# Designing a minibinder against a Hydrogenophilus HPF/RaiA protein

The starting design is a 65-residue minibinder that lies against the strands of its target, an HPF/RaiA family ribosome-associated protein from Hydrogenophilus. All structures and outcomes here are computed predictions, and none has been tested experimentally.

Target sequence: MEQPKEKKGWFGLRRTKSALKRLPIEVVCSESNAPLQPEVEGRFRRLIAQVKGRVAWTRIKLLDVRDETGVLMKRCVVQMRLRHSPQVVFAVTAHSAREALAEASARLERVLARRLQQSVPVGV

Starting binder: MIVAVRFPTRKEARFAARQLRRLGLPARAVGYNVEVPRESRKEARDLASAIRQDPELQRLVAASQ

The two are predicted to dock like this:
Amino acid sequence: MEQPKEKKGWFGLRRTKSALKRLPIEVVCSESNAPLQPEVEGRFRRLIAQVKGRVAWTRIKLLDVRDETGVLMKRCVVQMRLRHSPQVVFAVTAHSAREALAEASARLERVLARRLQQSVPVGV
Amino acid sequence: MIVAVRFPTRKEARFAARQLRRLGLPARAVGYNVEVPRESRKEARDLASAIRQDPELQRLVAASQ
Repeated sequence: MEQPKEKKGWFGLRRTKSALKRLPIEVVCSESNAPLQPEVEGRFRRLIAQVKGRVAWTRIKLLDVRDETGVLMKRCVVQMRLRHSPQVVFAVTAHSAREALAEASARLERVLARRLQQSVPVGV
Repeated sequence: MIVAVRFPTRKEARFAARQLRRLGLPARAVGYNVEVPRESRKEARDLASAIRQDPELQRLVAASQ
């Protein structure tokens, strides 16, 4: 299914789906975070590979937000649909994009480990 | 249970609690507030804010029964 459907936006975010041919991942970075897009893709692609095709699709967003005092923060939103488990959705907000990414990837890894343990026979 | 986030209307609080429950958080609406267990407060706040700011995410959560 390599037919992009001509949904290519002339205006926007390059939907980085070209990097998703092998893995079902979509990365959306706000303009201020665009230089981090390769790091986001690499980090989460590595995690998805560990679950060996149990992921139906994944979306990672890296956004700018402001906290209640107006301080600019970074938020990483992780959304992942698994084939035999409830979907995983969470958000991490931190002072820097790298902190948000690091915490988000660590949390996703822990969640996936728990989900795989629940669906894997005991005795490994 | 403690307050994670307060909404301008009870309707919004109920809607947000429902969405968080669909995502596996043990959330409930109490008046204008969404309440969760203490250990889930930060996650609930971050996620509720993300959903509020992102209509596409909101639709995906609603569709992912």

The binder's second helix supplies much of the contact. Its Asp46 rests against target Ala91 and hydrogen bonds to Thr93, while its Ser49 and Gln53 hydrogen bond to target Arg75. Binder Leu23 and Leu47 meet target Val89, and binder Leu60 meets target Gln79. Salt bridges join binder Glu43, Asp54 and Glu56 to target Arg107, Lys61 and Arg59, respectively.

Every swap is made in the binder and judged against the reference, meaning the best design so far.

## Round 1: Glu35Leu/Ser49Gly

Glu35Leu/Ser49Gly comes out ahead of the starting design in the prediction and becomes the reference. Position 35, on the third strand, makes no lasting contact with the target as either residue. In the second helix, Gly49 only grazes target Arg75, where serine made a hydrogen bond. Binder Asp46 gains contact with target Val92, while binder Leu60 loses target Gln79. Removing a side chain may let the helix settle closer, but neither swap can be credited alone.

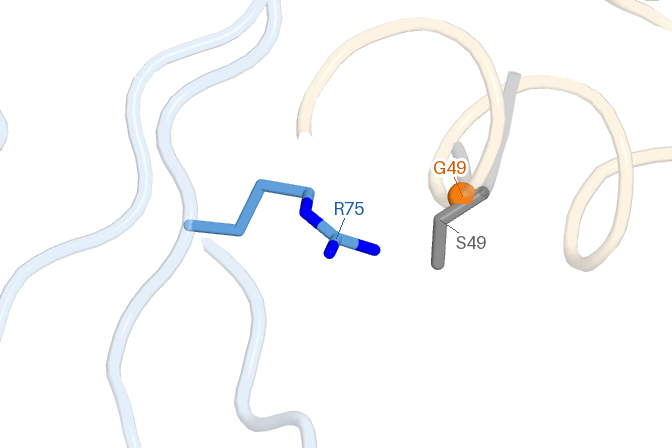
Ser49Gly beside target Arg75, with the old side chain in gray, the new residue in orange and the target in blue. The close-ups each come from a single predicted structure, whose polar contacts are dashed; the discussion ignores those that don't recur across predictions.

## Round 2: Arg41Gln

With Arg41Gln, the design comes out ahead in the prediction, so the swap is carried forward. Neither residue at this second-helix position holds a contact with the target, and a salt bridge between binder Arg45 and target Glu68 disappears. The contacts do not explain the gain, though less positive charge could suit this arginine-rich target.

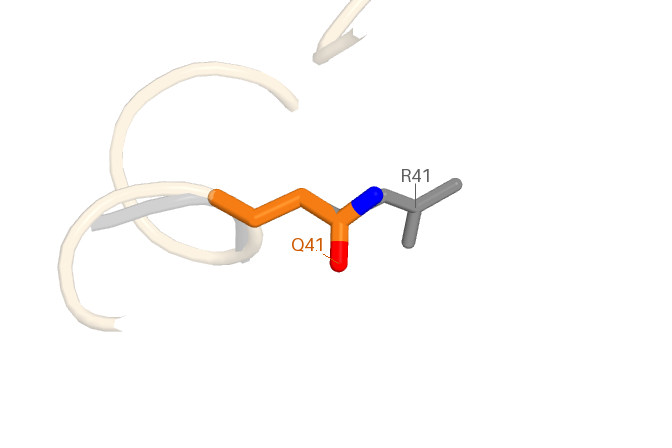
Arg41Gln, with no target residue near enough to draw.

## Round 3: Gln53Asp

Gln53Asp comes out far behind in the prediction. Glutamine reaches from the second helix to hydrogen bond with target Arg75 and the backbone of target Asp64. Aspartate forms a salt bridge with Arg75 but gives up the backbone bond. It is shorter and has no side-chain hydrogen bond donor, and the new charge pair apparently cannot make up for that.

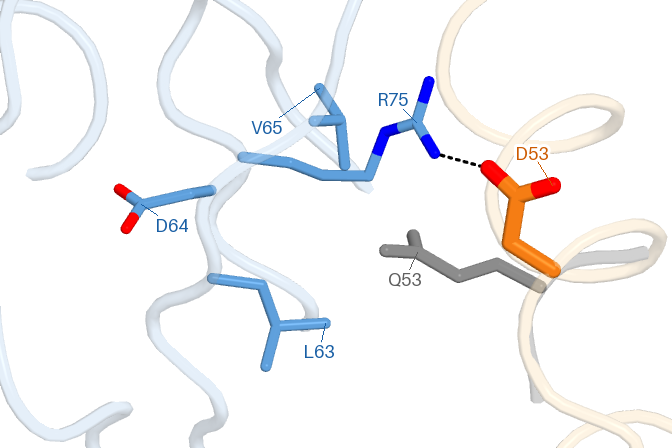
Gln53Asp with target Leu63, Asp64, Val65 and Arg75.

## Round 4: Gly49Ser/Ala50Met

The pair Gly49Ser/Ala50Met lands far behind in the prediction, with no reliable placement on the target. In the reference, the Gly49 backbone hydrogen bonds to target Arg75, and Ala50 lightly brushes target Arg75, Val77 and Ala91. Added bulk probably crowds this close approach. Methionine is the likelier culprit, since the starting design docks with Ser49, but it is not tested alone.

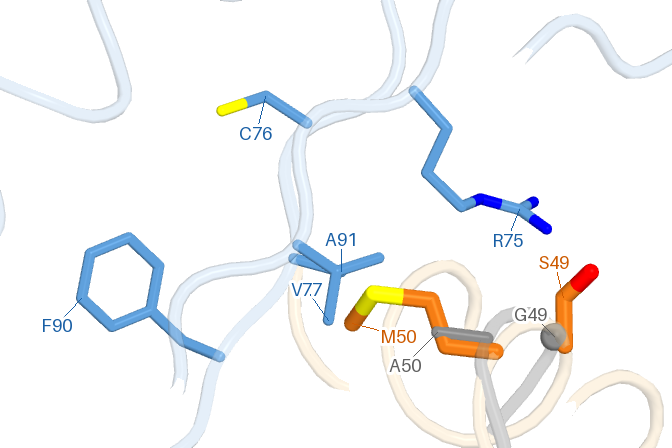
Gly49Ser/Ala50Met overlaid near target Arg75, Val77, Phe90 and Ala91.

## Round 5: Glu56Phe

Glu56Phe puts the design far behind in the prediction. Glutamate in the third helix forms a salt bridge with target Arg59, whereas phenylalanine finds no lasting partner and the binder docks differently. That charge pair may help hold the third helix in position.

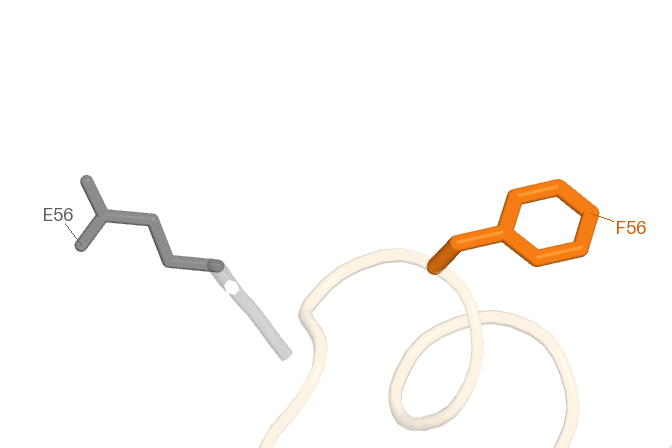
Glu56Phe in superimposed binders, with no target residue in drawing range.

## Round 6: Asp46Ser

The prediction has Asp46Ser coming out far behind. Asp46 lies along target Ala91, Val92 and Thr93, hydrogen bonding to both the backbone and the side chain of Thr93. With serine, the docking becomes uncertain. A small hydroxyl presumably cannot match the reach of a carboxylate or its ability to accept hydrogen bonds from several directions.

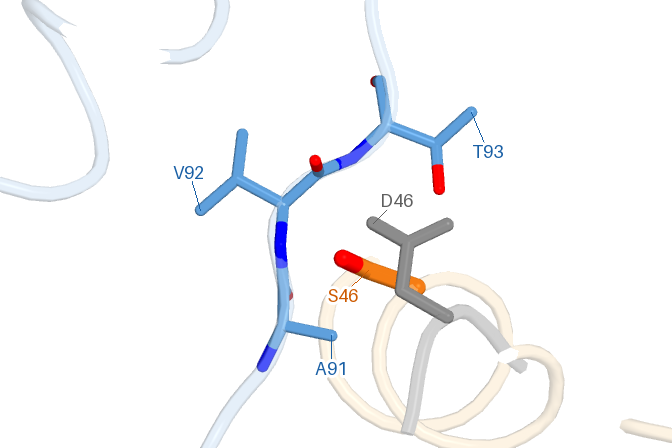
Asp46Ser overlaid beside target Ala91, Val92 and Thr93.

## Round 7: Gln53Glu

Gln53Glu also comes out far behind in the prediction, and no dependable binding position emerges. Glutamate keeps the length of glutamine but trades the amide NH2 for a charged oxygen. This suggests that length is not enough, and that the bond to the backbone of target Asp64 needs a donor.

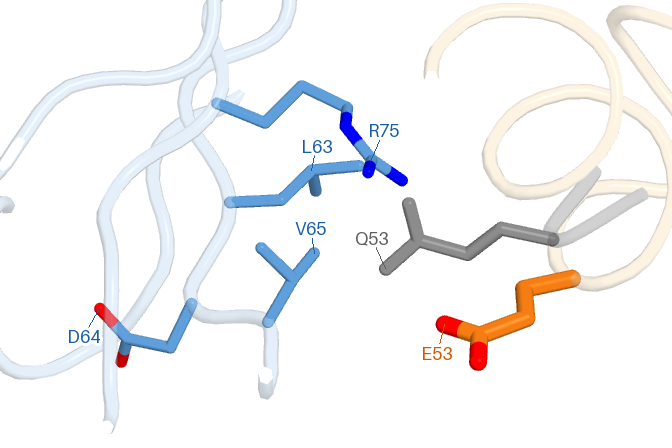
Gln53Glu with target Leu63, Asp64, Val65 and Arg75.

## Round 8: Leu57Phe

With Leu57Phe, the design comes out behind in the prediction. Binder Leu57, in the third helix, makes only glancing contact with target Val77, Gln79 and Val89. A larger side chain might seem a way to fill that space, yet phenylalanine keeps no contact and the binder adopts another position. The rigid ring may fit poorly where leucine sits.

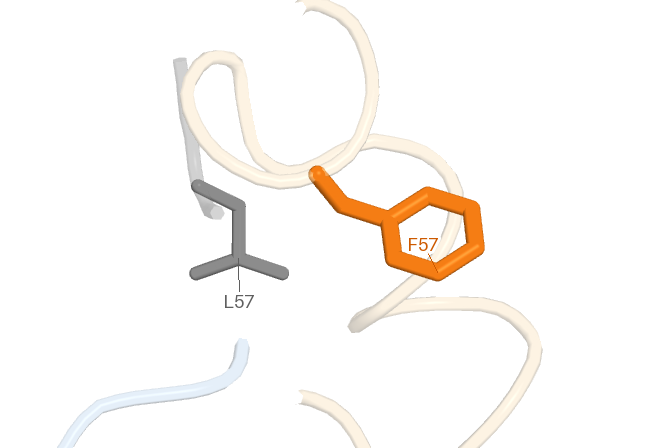
Leu57Phe in superimposed binders, with no target residue close enough to show.

## Round 9: Gln53Glu/Glu56Asp

Together, Gln53Glu/Glu56Asp come out far behind in the prediction. The reference's links from Gln53 to target Asp64 and Arg75, and from Glu56 to target Arg59, give way to an uncertain complex. Gln53Glu does this on its own, so the round says little about whether a shorter acid would serve at 56.

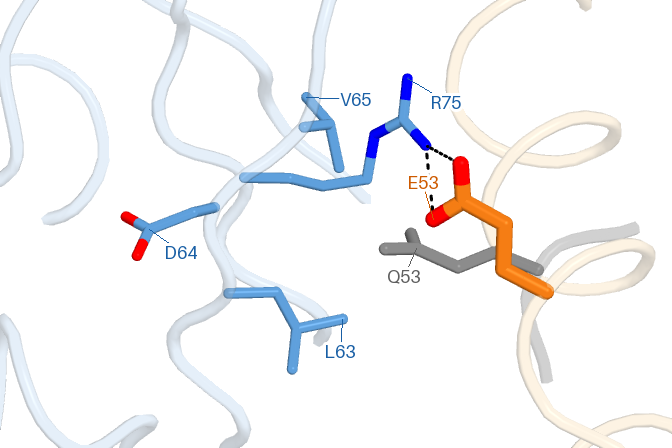
The Gln53Glu swap among target Leu63, Asp64, Val65 and Arg75.

## Round 10: Leu57Tyr

Leu57Tyr falls far behind in the prediction. As with phenylalanine, the light contacts with target Val77, Gln79 and Val89 vanish and the binder sits differently. Both results point to a poor fit for aromatic rings, and the hydroxyl's extra length and polarity may account for the larger setback.

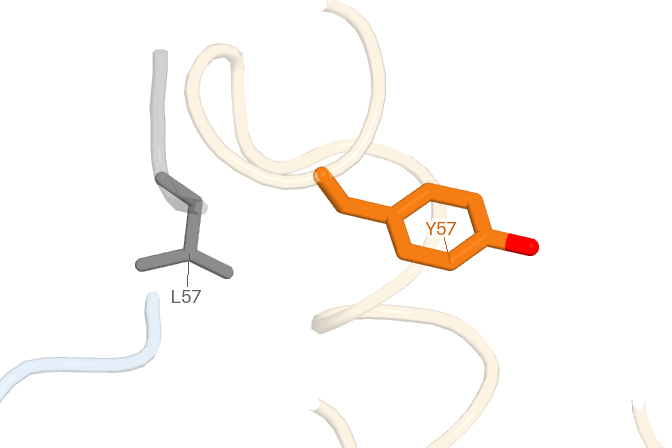
Leu57Tyr in superimposed binders, with no target residue near enough to draw.

## Round 11: Leu23Val/Glu56Arg

Leu23Val/Glu56Arg comes out far behind in the prediction, without a trustworthy docking. Valine shortens the first-helix side chain that rests on target Val89, and it is less comfortable in a helix. Arginine puts a positive charge where Glu56 paired with target Arg59. Either change could be responsible.

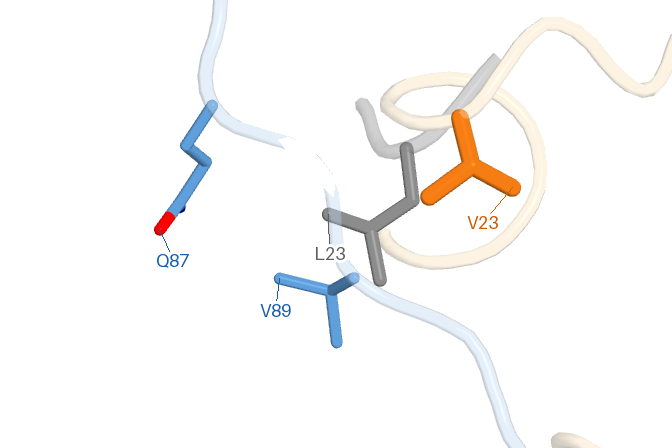
The Leu23Val swap overlaid near target Gln87 and Val89.

## Round 12: Lys42Leu

In the prediction, Lys42Leu comes out far behind. Lys42, in the second helix, hydrogen bonds to the backbone of target Thr93, close to where Asp46 attaches. Leucine has no side-chain donor, and the binder's placement becomes doubtful. The lysine probably helps fasten this end of the helix to the strand.

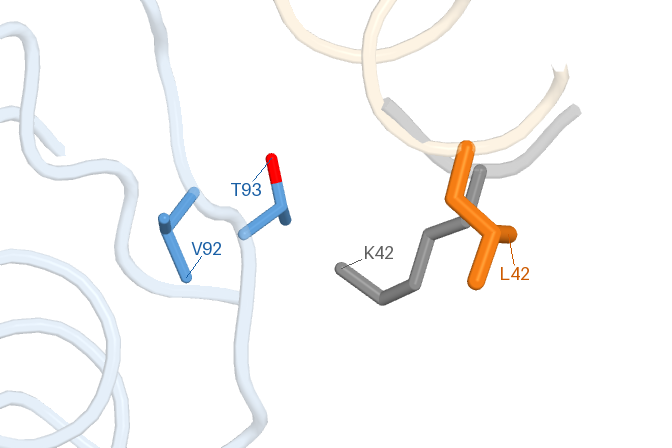
Lys42Leu beside target Val92 and Thr93.

## Round 13: Asp46Glu

Asp46Glu leaves the design far behind in the prediction, with no convincing arrangement on the target. The charge is unchanged, but the side chain is one carbon longer. That likely pushes the carboxylate out of register with target Thr93 and spoils the close fit along Ala91 and Val92.

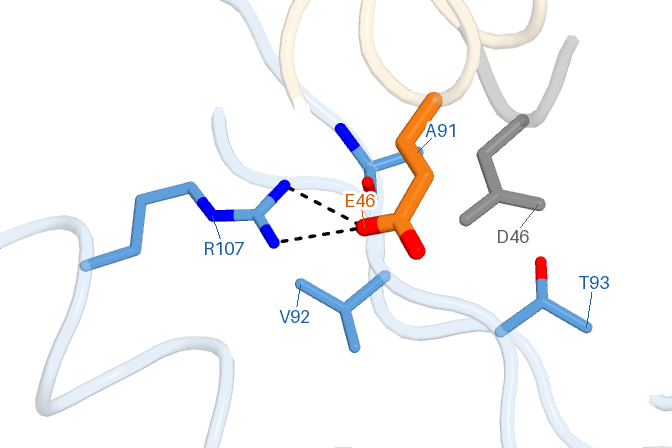
Asp46Glu with target Ala91, Val92, Thr93 and Arg107.

## Round 14: Glu43Lys/Asp46His

The Glu43Lys/Asp46His variant comes out far behind in the prediction and cannot be placed with confidence. Glu43 only skims target Phe90 and Arg107 in the reference, but lysine would bring like charges together there. Histidine replaces the carboxylate at target Thr93 with a bulkier ring. The other results at 46 cast suspicion on histidine, though the two effects are not separated.

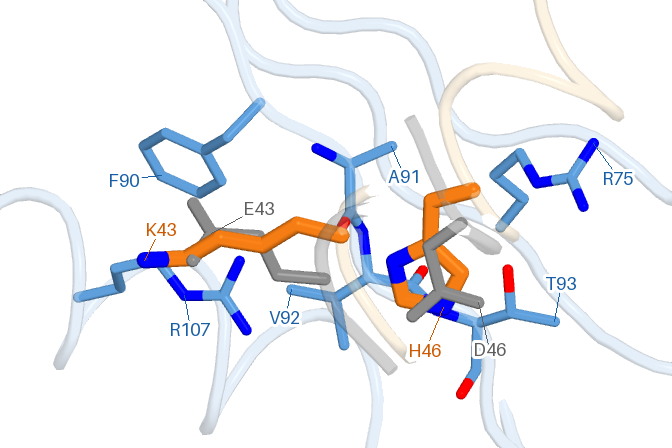
Glu43Lys/Asp46His overlaid near target Phe90, Ala91, Val92, Thr93 and Arg107.

## Round 15: Gln53Lys

Gln53Lys ends up far behind in the prediction, again with uncertain docking. Lysine could donate a hydrogen bond to the backbone of target Asp64, but it cannot accept one from target Arg75 and would tend to repel it. Taken with the acidic swaps, this suggests the site needs both the donor and the acceptor of a neutral amide.

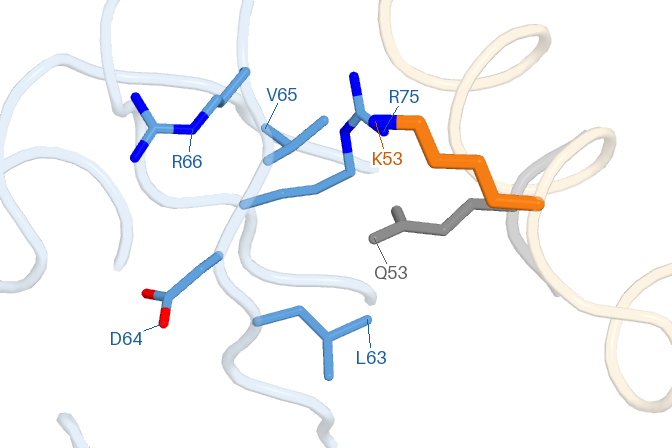
Gln53Lys overlaid among target Leu63, Asp64, Val65, Arg66 and Arg75.

## Round 16: Val61Ile

Val61Ile comes out far behind in the prediction. Binder Val61, in the third helix, has no regular partner on the target, and isoleucine adds a faint contact with target Gln87. Meanwhile, the hydrogen bonds from binder Gly49 to target Arg75 and from binder Gln53 to the target Asp64 backbone are lost. The extra carbon may nudge the binder enough to disturb the second helix.

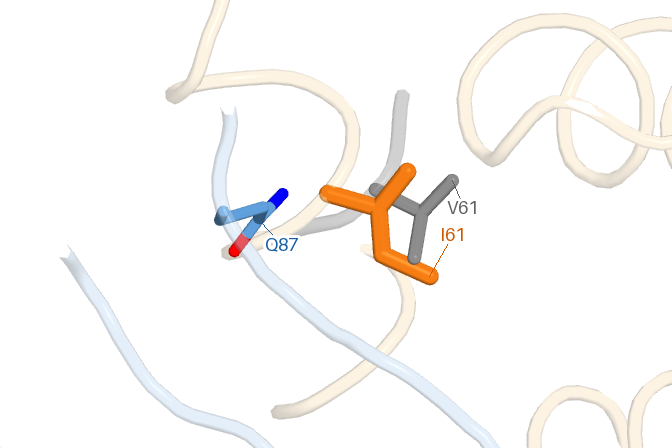
Val61Ile next to target Gln87.

## Round 17: Asp46Asn

With Asp46Asn, the design comes out far behind in the prediction and has no well-defined position. Asparagine is nearly the same size as aspartate, but it is neutral and turns one acceptor into a donor. Since serine and glutamate also fall short, the fit to target Thr93 appears to need both the length and the carboxylate of aspartate.

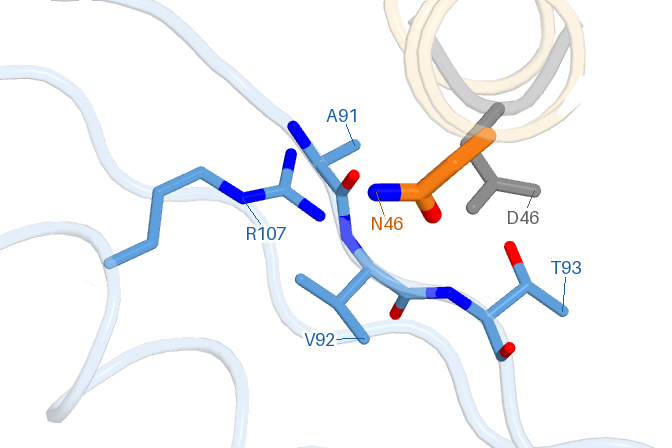
Asp46Asn overlaid with target Ala91, Val92, Thr93 and Arg107.

## Round 18: Leu60His

The prediction puts Leu60His far behind. In the reference, this third-helix leucine leans on target Trp57, a contact histidine does not keep. Binder Asp46 also loses target Val92, and the Gly49 bond to target Arg75 and the Gln53 bond to the target Asp64 backbone disappear. A nonpolar contact here may steady the wider interface.

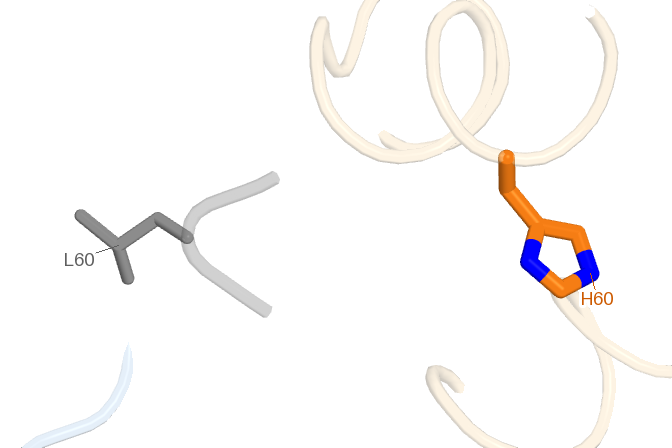
Leu60His in superimposed binders, with no target residue in drawing range.

## Round 19: Tyr32Arg

Tyr32Arg comes out far ahead in the prediction and becomes the reference. Neither residue at this loop position keeps contact with the target, but the first helix engages differently. Binder Gln19 now meets target Val89, and binder Arg22 lies against target Pro86 and hydrogen bonds to the Gln87 backbone. Binder Leu23 loses target Val89, and binder Leu47 loses target Phe90. The benefit looks indirect, and the contacts do not reveal how arginine brings it about.

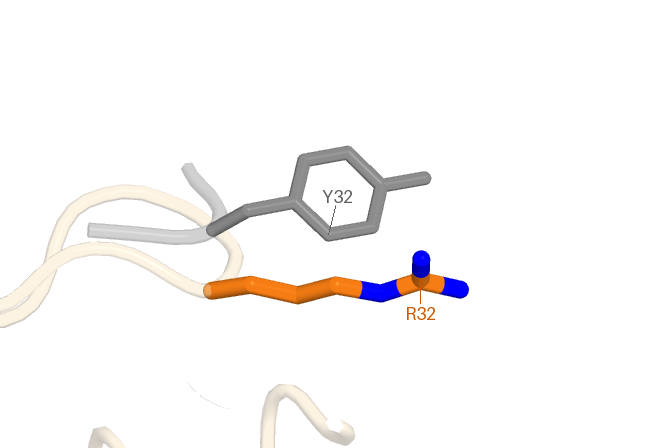
Tyr32Arg in superimposed binders, with no target residue close enough to show.

## The resulting design

The best design carries Tyr32Arg/Glu35Leu/Arg41Gln/Ser49Gly. It comes out far ahead of the start in the prediction, with a confidently modelled interface.

Final binder: MIVAVRFPTRKEARFAARQLRRLGLPARAVGRNVLVPRESQKEARDLAGAIRQDPELQRLVAASQ

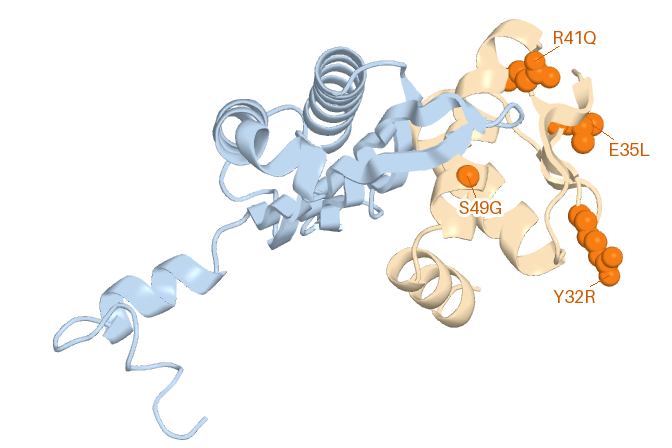
The whole final complex, with the target in pale blue, the binder in pale orange and side chains that differ from the start as orange spheres.

## What this target wants from a binder

The predictions favor a helix held close to the target's strands by precisely matched polar groups. That means aspartate at binder position 46 and lysine at 42 for target Thr93, and glutamine at 53 to span target Arg75 and the Asp64 backbone. Small residues appear to suit 49 and 50, where the binder's own backbone meets target Arg75.

Around that core, the modelled complex pairs acids at binder 43, 54 and 56 with target Arg107, Lys61 and Arg59. Binder leucines 23, 57 and 60 rest on target Phe90, Val89 and Gln79, respectively. Binder Gln19 and Arg22 extend the interface over target Val89, Pro86 and Gln87, and the Arg22 backbone hydrogen bonds to target Arg115.

The predictions argue against even conservative changes at binder 46, a charge at 53, nonpolar replacements for Lys42 or Glu56, aromatic rings at 57, histidine at 60 and extra bulk at 61. They favor keeping those residues and exploring positions that do not touch the target directly, as with arginine at 32 and glutamine at 41.